The surface this antibody Fv covers is a patch of strands, loops and a little helix on a DUF3850 domain-containing protein from Eubacteriales. It mixes hydrophobic side chains with charged ones and exposed backbone.

Target sequence: MKLHELKILPKFYEKVTSGEKRFEIRKDDRHFKVGDLIRLSEFDNDYTGRDCLFEIIYKLDGGNYGLEKGYCILSIKPYRTDTYLGLTR

Starting antibody: VH: QVQLVESGGGVVQPGRSLRLSCAASGFTVSSYNMHWVRQAPGKGLEWVAIITFVEAKKYYADSVKGRFTISRDNSKNTLHLQMNSLRAEDTAIYYCAREANLVIRGRTPYMIDVWGQGTTVTVSS VL: QSVLTQPPSVSEAPRQRVTISCSGSSSNSRHDSLNWYQQFPGKAPKLLIYYYNLRPSGVSDRFSGSKSGTSASLAISGLQSEDEAYYYCAAIHSIEGYVVFGGGTKLTVL

A model of the two together, with the target as the first chain:
């Protein structure tokens, strides 16, 4: 299991954290694998101070379906080991 | 239900070694960033070390680099701190601490959410 | 080096309001978060406030936090004798994951 650090634009940060966007299209220069973690850090000329951790649950390699070879689509879900409600109000 | 219990503290002479243990219950140690934090008598909290849950990366405060080693034993669900070349200024209560691993309101909270009760280390002649 | 500065002590009468400041900034550019911990003598610290102003379940609404520029504040209203403790602000740096603690503030209820 590896942790990949990636930047994301604010508009897409809102969509992945809301659950509307459940994928990432990336150049496969990091050798992404199912079971790896991604930290998506919101970035707009600098880090905004928000980030979220996601798990890669599926990977579609490029070269088919109009996706350029060398790119991939990563299906992602929020990574949580604890949903303890005592920490939220 | 979630609990951290430290052990292995004691009184030792300068230059000696001591190994601290932290038993975790109610969660899996390897799923969290885990810290050691110490507090000298009458003083504030001082961060000592971290082991990350991903890849088990280790980082140390400058005051302990080269002398202390953080580790975990996943089969026993324990965190450890090997303390070598102990000095008088290492005298403190040592806390095991868990960093939260969850998402709140669309962001990572970056906080310690669970503390152990502490174990006391006294380094004196 | 990041430094969080707190007053060494504050005091106030029962049922009044007190504010504890935490000034300084994390030079960590990846996240903007600050937490407060309460510590009674002889006890472990306890999480009191996270994300500047959010309370964990079980923490009284007499405790509140705020942010102003590069400073944070913890406010305690309706002071009670059981609020006498040390209070620490803290931030975790996202790059190396180390924790910066303020020097701590001793609260005395007069």
């Amino acid at each position: 299991m590896k942790l990949h650090e990636l930047k994301i634009l604010p508009k897409f940060y809102e969509k992945v954290t809301s659950g509307e966007k459940r994928f990432e299209i990336r150049k496969d220069d990091r050798h992404f694998k199912v079971g790896d973690l991604i930290r998506l850090s919101e970035f707009d000329n600098d880090y905004t101070g928000r980030d979220c951790l996601f798990e890669i649950i599926y990977k579609l390699d490029g070269g088919n379906y109009g996706l350029e070879k060398g790119y991939c689509i990563l299906s992602i879900k929020p990574y949580r080991t604890d949903t303890y409600l005592g920490l939220t109000r | 239900q979630v609990q951290l219990v430290e052990s292995g503290g004691g009184v030792v002479q300068p230059g000696r070694s001591l190994r601290l243990s932290c038993a975790a219950s109610g969660f899996t140690v390897s799923s969290y960033n885990m810290h050691w934090v110490r507090q000298a008598p009458g003083k504030g909290l001082e961060w000592v070390a971290i082991i990350t849950f991903v890849e088990a990366k280790k980082y140390y405060a400058d005051s302990v680099k080269g002398r202390f080693t953080i580790s975990r034993d996943n089969s026993k669900n324990t965190l450890h701190l090997q303390m070598n070349s102990l000095r008088a200024e290492d005298t403190a209560i040592y806390y095991c601490a868990r960093e939260a691993n969850l998402v709140i309101r669309g962001r990572t909270p970056y906080m310690i959410d669970v503390w152990g009760q502490g174990t006391t280390v006294t380094v004196s002649s | 080096q990041s430094v969080l500065t707190q007053p060494p002590s504050v005091s106030e009468a029962p049922r009044q309001r007190v504010t504890i400041s935490c000034s300084g900034s994390s030079s960590n550019s990846r996240h903007d978060s600050l937490n407060w911990y309460q510590q009674f003598p002889g006890k472990a610290p306890k999480l009191l406030i996270y994300y500047y102003n959010l309370r964990p379940s079980g923490v009284s609404d007499r405790f509140s936090g705020s942010k102003s520029g590069t400073s944070a504040s913890l406010a305690i209203s309706g002071l009670q004798s059981e609020d006498e403790a040390y209070y620490y602000c803290a931030a975790i740096h996202s790059i190396e994951g180390y924790v910066v603690f303020g020097g701590g503030t001793k609260l005395t209820v007069l």

Numbering is sequential along each chain rather than following an antibody scheme. All structures and binding effects here come from computation, not measurement. Each mutant is made from the current lead, initially the starting antibody, and compared with it.

## Two CDR-H3 neighbors

What happens with heavy-chain R107I and T108S plus light-chain P56A? In CDR-H3, R107 rests against target R50, and T108 hydrogen-bonds to target D51 through both backbone and side chain. P56 has no consistent contact.

The mutant is predicted to bind far more weakly, and no reliable bound structure emerges. The CDR-H3 pair is the natural suspect, but neither change is isolated.

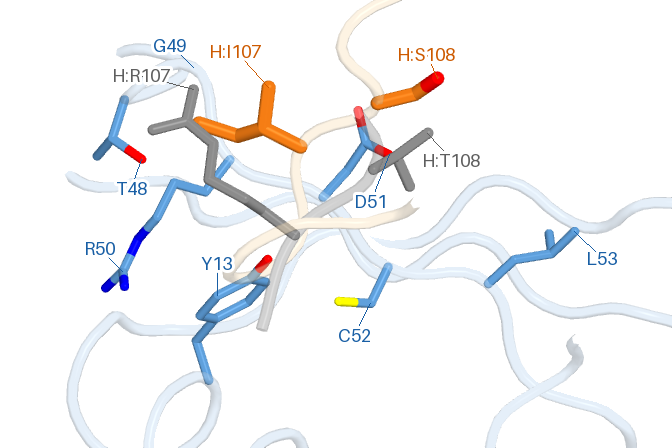
Heavy-chain T108S and R107I overlaid on the earlier pose near target R50 and D51, with old side chains gray, new ones orange and target residues blue. Here and below, any dashes link polar atoms that lie close in one sampled model; the text goes by what most predictions agree on, which may be fewer bonds.

## A ring in CDR-H2

How do heavy-chain F53Y, E55D and R107I fare? In CDR-H2, F53 lies against target L37, L53 and Y79, while E55 grazes the target's N-terminus. R107 meets target R50.

They come out far behind in the prediction, with no trustworthy pose. A hydroxyl may suit that hydrophobic patch poorly, though R107I, shared with the previous mutant, could also be responsible.

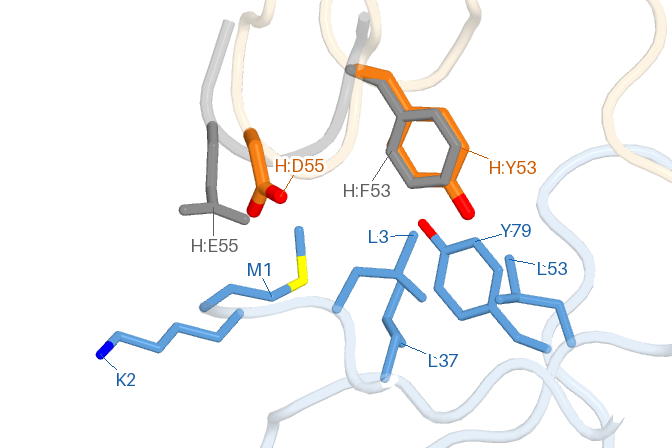
Heavy-chain F53Y and E55D overlaid on the earlier pose near target M1, K2, L3, L37, L53 and Y79.

## Changes in three loops

What about heavy-chain Y32L and V103D with light-chain R30K? Y32, in CDR-H1, brushes target T81, and V103, in CDR-H3, touches target C52. R30, in CDR-L1, forms a salt bridge with target E5 and leans on Y47.

Predicted binding is sharply reduced, and the antibody cannot be placed with confidence. Burying an aspartate where valine sat is one plausible cost.

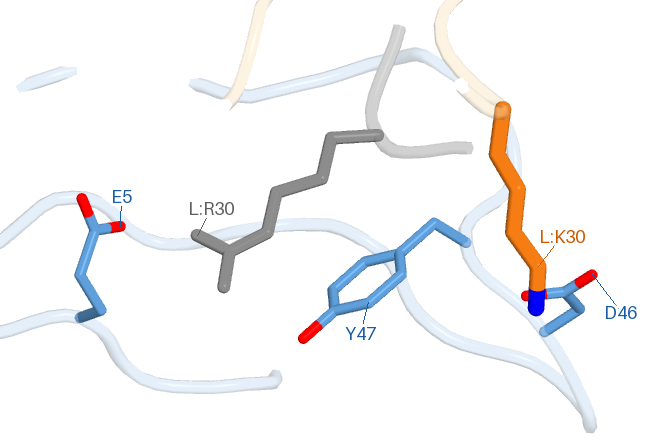
Light-chain R30K overlaid on the earlier pose beside target E5, D46 and Y47.

## A lysine near an aspartate

What follows from heavy-chain S31M and L102K with light-chain R55F and S57Y? Of the original residues, only L102 in CDR-H3 has a lasting contact, with target D82.

The calculation disfavors the set and leaves its pose uncertain. Lysine beside aspartate sounds attractive, but any benefit fails to show in this combination.

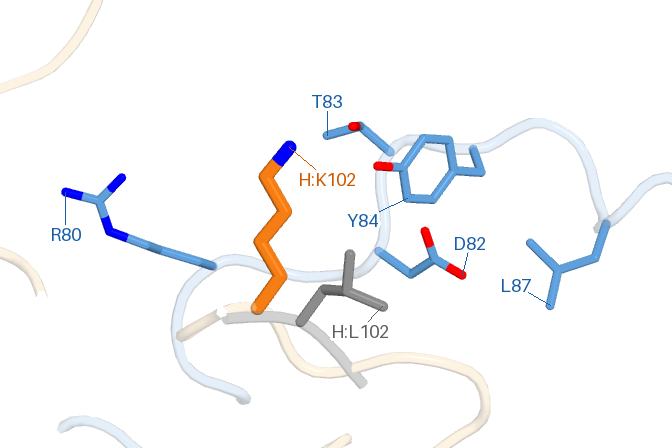
Heavy-chain L102K near target R80, D82, T83 and Y84.

## Four hydrophobic replacements

How does the interface respond to heavy-chain Y32L and T108I with light-chain R30W and Y50L? Y32 skims target T81, T108 bonds to target D51, and R30 pairs with target E5. Y50, in the framework, has no regular partner.

The combination is predicted to be very damaging and yields no dependable complex. It removes a hydrogen-bonding hydroxyl and a salt-bridging charge together, so the cause is unclear.

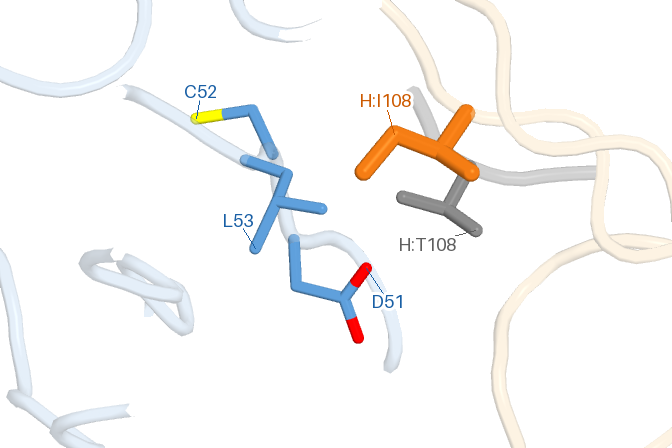
Heavy-chain T108I beside target D51, C52 and L53.

## Tyrosine to glutamate

What does heavy-chain Y110E do alone? This CDR-H3 tyrosine lies against target D51 and hydrogen-bonds to it.

Predicted binding falls steeply, and no convincing pose remains. The likely reason is that glutamate gives up the ring's packing and sets one negative charge against another.

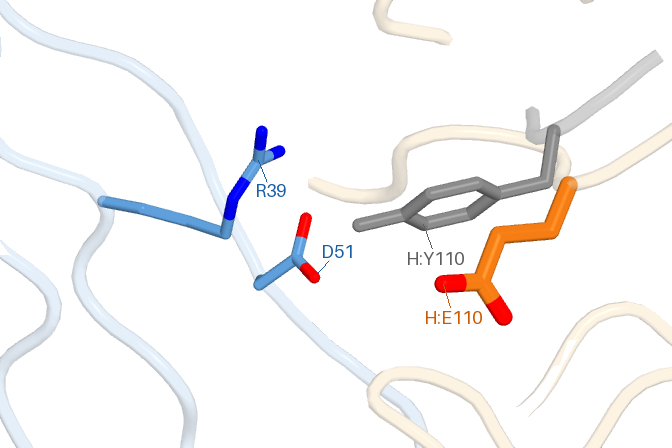
Heavy-chain Y110E near target R39 and D51.

## Threonine in CDR-H3

What comes of heavy-chain R107T with light-chain Y50M and Y51L? R107 sits against target R50, and neither tyrosine consistently reaches the target.

This mutant is predicted to bind more tightly and becomes the current lead. T107 keeps the R50 contact and adds a hydrogen bond to the target's D51 backbone. M50 touches target L87, while L51 stays clear. Elsewhere, heavy-chain E55 bonds to the backbone of target L3, and light-chain H31 engages target D51.

Separating two arginines may help, but R107I did that too. Threonine's hydroxyl could be the difference, although neither substitution is tested alone.

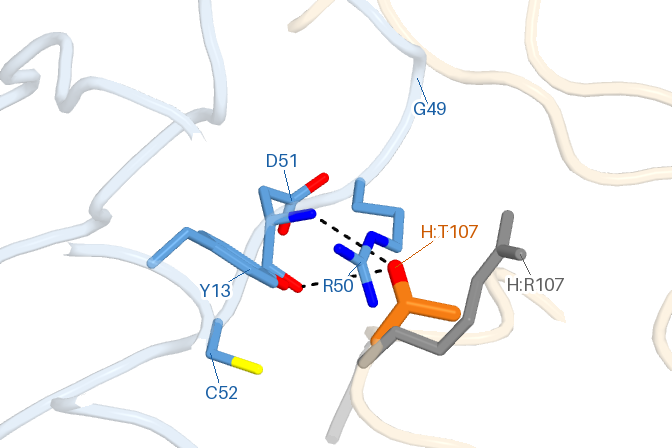
Heavy-chain R107T beside target R50, D51 and C52.

## At the target's N-terminus

Can heavy-chain E55L substitute at this CDR-H2 position? The glutamate now lies along target K2 and hydrogen-bonds to the L3 backbone.

The calculation strongly disfavors it and finds no reliable pose. Leucine's side chain can neither accept a hydrogen bond nor complement the nearby lysine, which probably explains the loss.

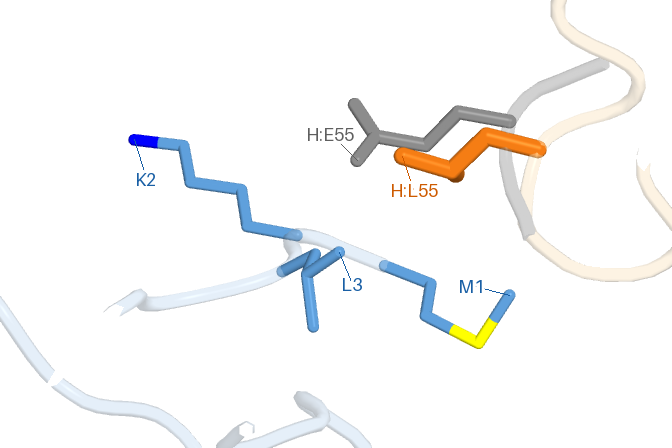
Heavy-chain E55L near target M1, K2 and L3.

## Valine in CDR-L1

What is the effect of light-chain D32V? The aspartate touches target G49, and their backbones share a hydrogen bond.

Predicted binding is essentially unchanged, and the current lead stays. Valine still touches G49, but the backbone bond disappears, as do light-chain H31's contacts with target D51. This edge of the interface seems forgiving.

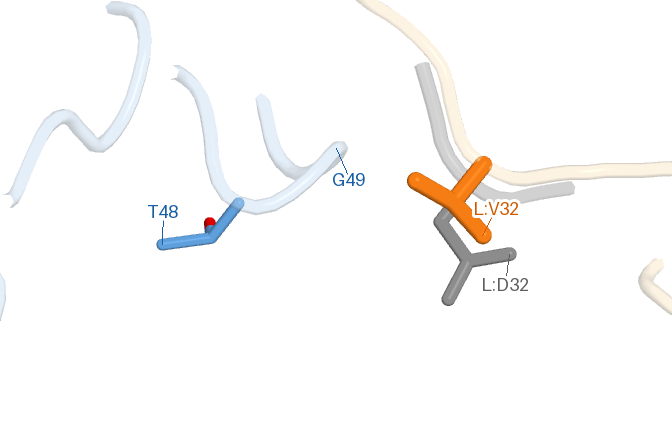
Light-chain D32V beside target T48 and G49.

## Glycine to arginine

What happens when heavy-chain G106R adds a long side chain to CDR-H3? The glycine's backbone hydrogen-bonds to target Y13.

The mutant comes out ahead in the prediction and takes over as the current lead. Arginine retains that bond and reaches along the target's helix, forming a salt bridge with E14, bonding to its backbone and resting on T17 and S18. The gain probably comes from adding contacts while preserving the existing one.

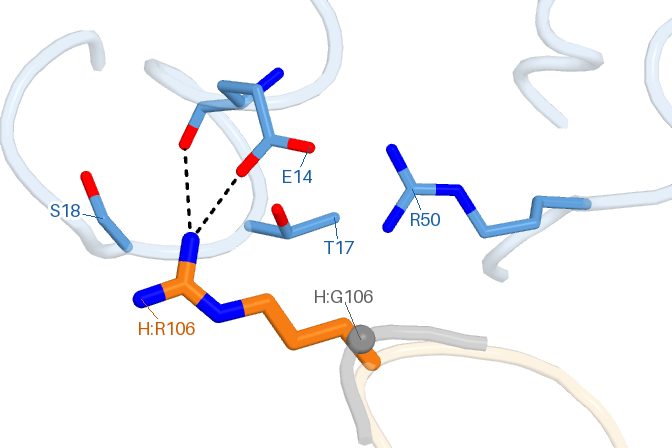
Heavy-chain G106R near target E14, T17, S18 and R50.

## Methionine in CDR-L1

How does light-chain R30M compare? The arginine pairs with target E5 and lies against Y47.

It is predicted to bind much more weakly. Methionine keeps the Y47 contact but cannot make the salt bridge, suggesting that charge matters here in this pose.

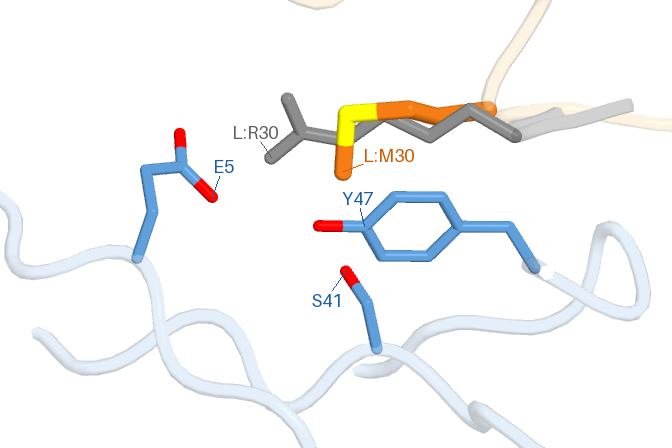
Light-chain R30M near target E5, S41 and Y47.

## Tryptophan in CDR-H2

What results from heavy-chain F53W with light-chain M50H and S57D? F53 sits against target L37, L53 and Y79. M50 touches target L87, and S57, in CDR-L2, meets target G86.

Predicted binding is greatly reduced, and the antibody shifts. W53 only grazes target R80, both light-chain positions lose contact, and heavy-chain V54 and E55 lose packing at the target's N-terminus. Tryptophan may be too bulky, though the other mutations could contribute.

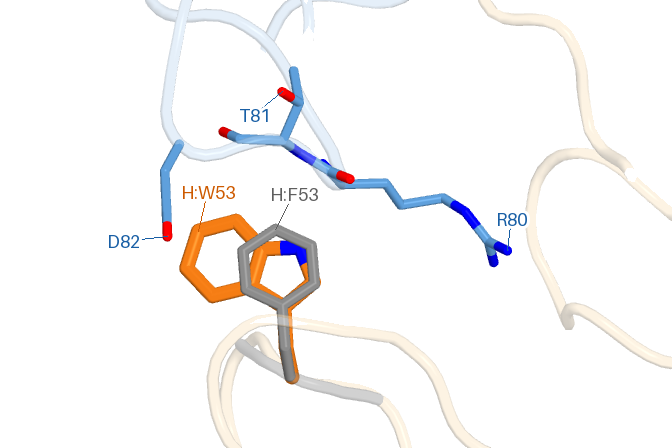
Heavy-chain F53W near target R80, T81 and D82, with the old binder overlaid on the new pose.

## Threonine to arginine

What does heavy-chain T108R change? The threonine holds target D51 through both backbone and side-chain hydrogen bonds.

The mutation is predicted to be tolerated, with no clear gain, so it is not carried forward. The bond between backbones survives, and arginine lies across target C52 and L53 but approaches the like-charged R39. New packing may offset repulsion and the lost hydroxyl, which is evidently dispensable.

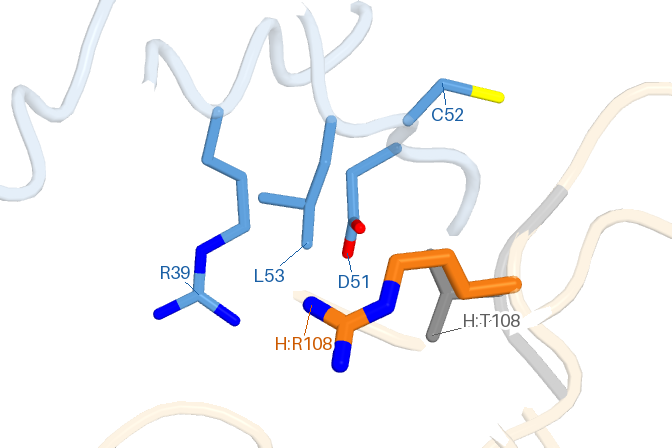
Heavy-chain T108R among target R39, D51, C52 and L53.

## Along CDR-H3

How do heavy-chain R98N, T108M and P109A fare with the reversion light-chain M50Y? T108 bonds to target D51 and M50 touches target L87, while R98 and P109 have no steady partners.

The calculation favors this mutant, making it the current lead. M108 preserves the backbone bond to D51 and settles on target L53. N98 just reaches target L85, and A109 and Y50 make no lasting contact. The pose shifts: heavy-chain V2 and F27 meet target L85, heavy-chain S31 bonds to target R80, and heavy-chain F53 leaves target L53.

Methionine may offer arginine's reach without its charge, and removing proline may let the loop adjust, but the credit belongs to the group.

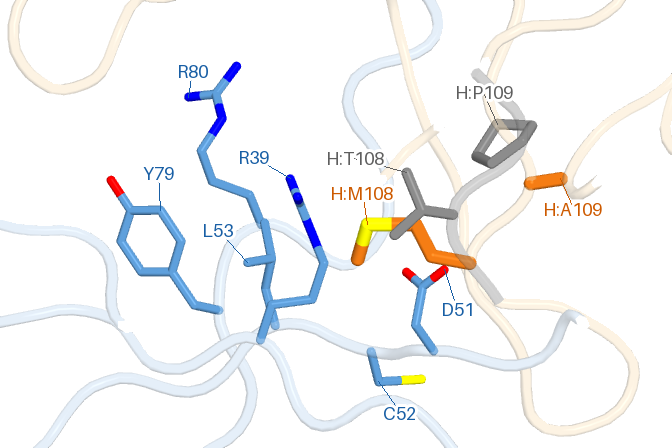
Heavy-chain T108M and P109A near target R39, D51, C52, L53 and Y79.

## Three aromatics and an acid

What about heavy-chain F27Y, Y32W, V54Y and M111E? In CDR-H1, F27 and Y32 cover target L85, with Y32 also bonding to the T83 backbone. V54 touches target M1, K2 and L3, and M111, in CDR-H3, meets target Y84.

Together they are predicted to be severely damaging, with no credible pose. Crowding, or a charge on a hydrophobic contact, could be responsible.

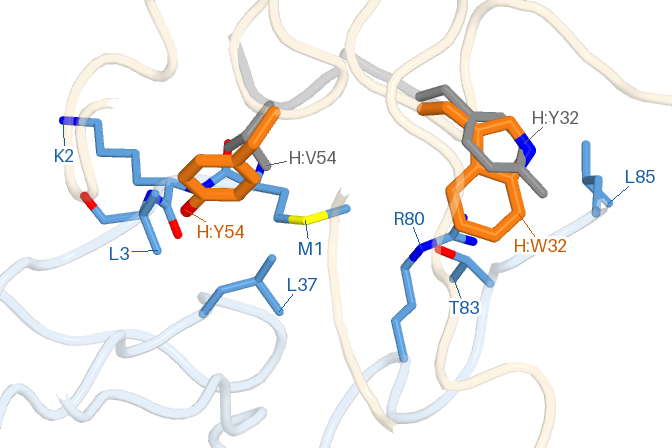
Heavy-chain V54Y and Y32W overlaid on the earlier pose near target M1, K2, L3, T83 and L85.

## Three polar replacements

Where do heavy-chain Y32S and M108K with light-chain S57H lead? Y32 engages target T83 and L85, and M108 holds target D51 and L53. The S57 backbone bonds to target T88.

The mutant comes out well behind in the prediction, and its placement is unreliable. Losing the tyrosine ring is one suspect. Since arginine was tolerated at 108 earlier, lysine's charge alone is a less convincing explanation.

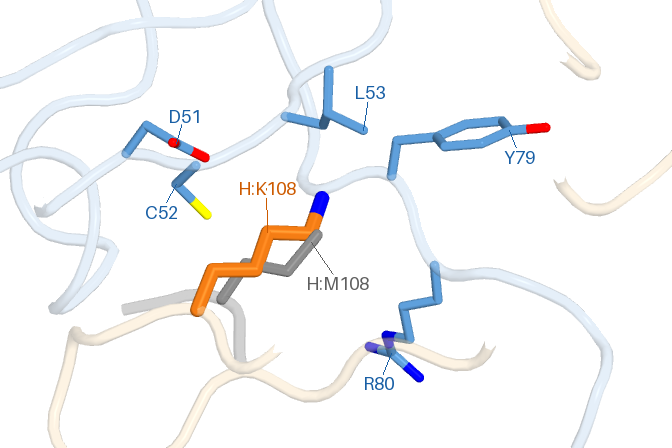
Heavy-chain M108K near target D51, C52 and L53.

## Alanine to histidine

What does heavy-chain A100H bring to CDR-H3? The alanine sits against target Y84.

Predicted binding is reduced. Histidine touches both Y84 and L87 on the target, and light-chain R30 regains the salt bridge to target E5, which the current lead lacks. However, heavy-chain N101 loses its backbone bonds to target T83, and heavy-chain L102 leaves target D82. The larger side chain seems to pry its neighbors away.

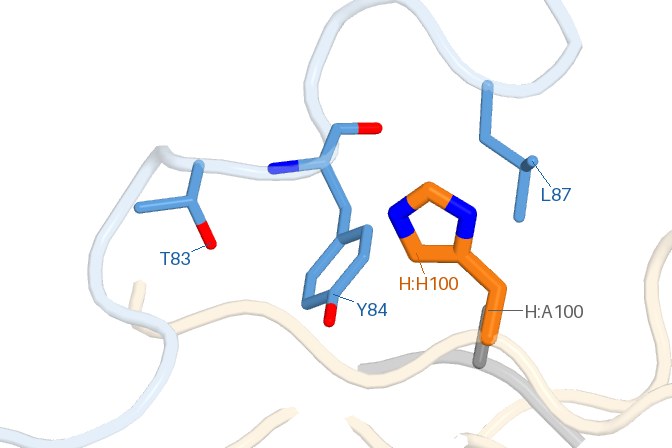
Heavy-chain A100H beside target T83, Y84 and L87.

## Aliphatic swaps

How do heavy-chain V54I and V103I fare with light-chain S57I and I95L? V54 covers the target's N-terminus, and V103 touches target C52 and T81. S57 bonds to target T88, while I95, in CDR-L3, rests on target Y47.

The set is predicted to bind far more weakly. I54 adds target L37, but I103 loses C52, I57 trades its hydrogen bond for packing, and L95 moves from Y47 to target E5 and R39. These modest changes do not clearly explain so large a drop.

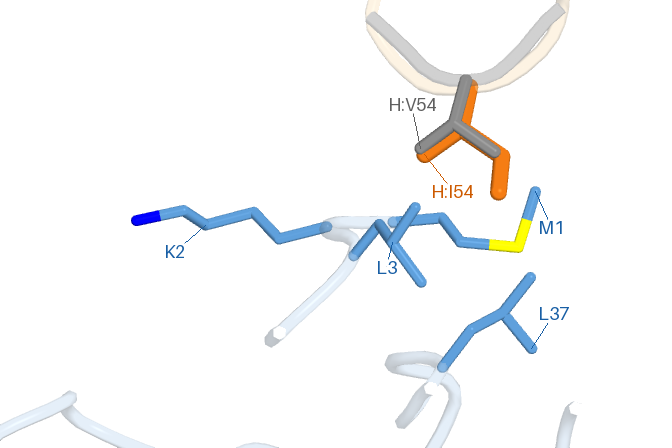
Heavy-chain V54I near target M1, K2, L3 and L37.

## What this target wants

The best design overall carries heavy-chain R98N, G106R, R107T, T108M and P109A with light-chain Y51L. It has a confidently modelled interface and is predicted to bind far more tightly than the starting antibody.

Final antibody: VH: QVQLVESGGGVVQPGRSLRLSCAASGFTVSSYNMHWVRQAPGKGLEWVAIITFVEAKKYYADSVKGRFTISRDNSKNTLHLQMNSLRAEDTAIYYCANEANLVIRRTMAYMIDVWGQGTTVTVSS VL: QSVLTQPPSVSEAPRQRVTISCSGSSSNSRHDSLNWYQQFPGKAPKLLIYLYNLRPSGVSDRFSGSKSGTSASLAISGLQSEDEAYYYCAAIHSIEGYVVFGGGTKLTVL

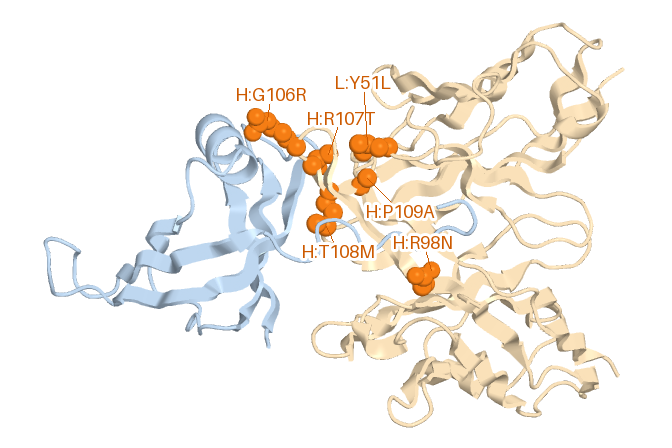
The whole final complex, with the target pale blue, the binder pale orange and side chains that differ from the start as orange spheres.

The predictions favor an interface built around heavy-chain CDR-H3: arginine at 106 for target E14, tyrosine at 110 for target D51, and a small residue at 100 so that N101 can bond to target T83. Threonine at 107 and methionine at 108, both bonding to the target's D51 backbone, are supported only in combination with other changes.

Around that core, the calculation favors heavy-chain E55 at the target's N-terminus and, at least in the earlier pose, a positive charge at light-chain 30. Heavy-chain F27, Y32, F53, V54 and V103 supply packing that looks worth keeping, though they were never changed singly. Light-chain 32 has some latitude.

The predictions argue against an acid facing target D51, hydrophobic replacements for charged contact residues, and extra bulk that gains a contact at the expense of backbone hydrogen bonds.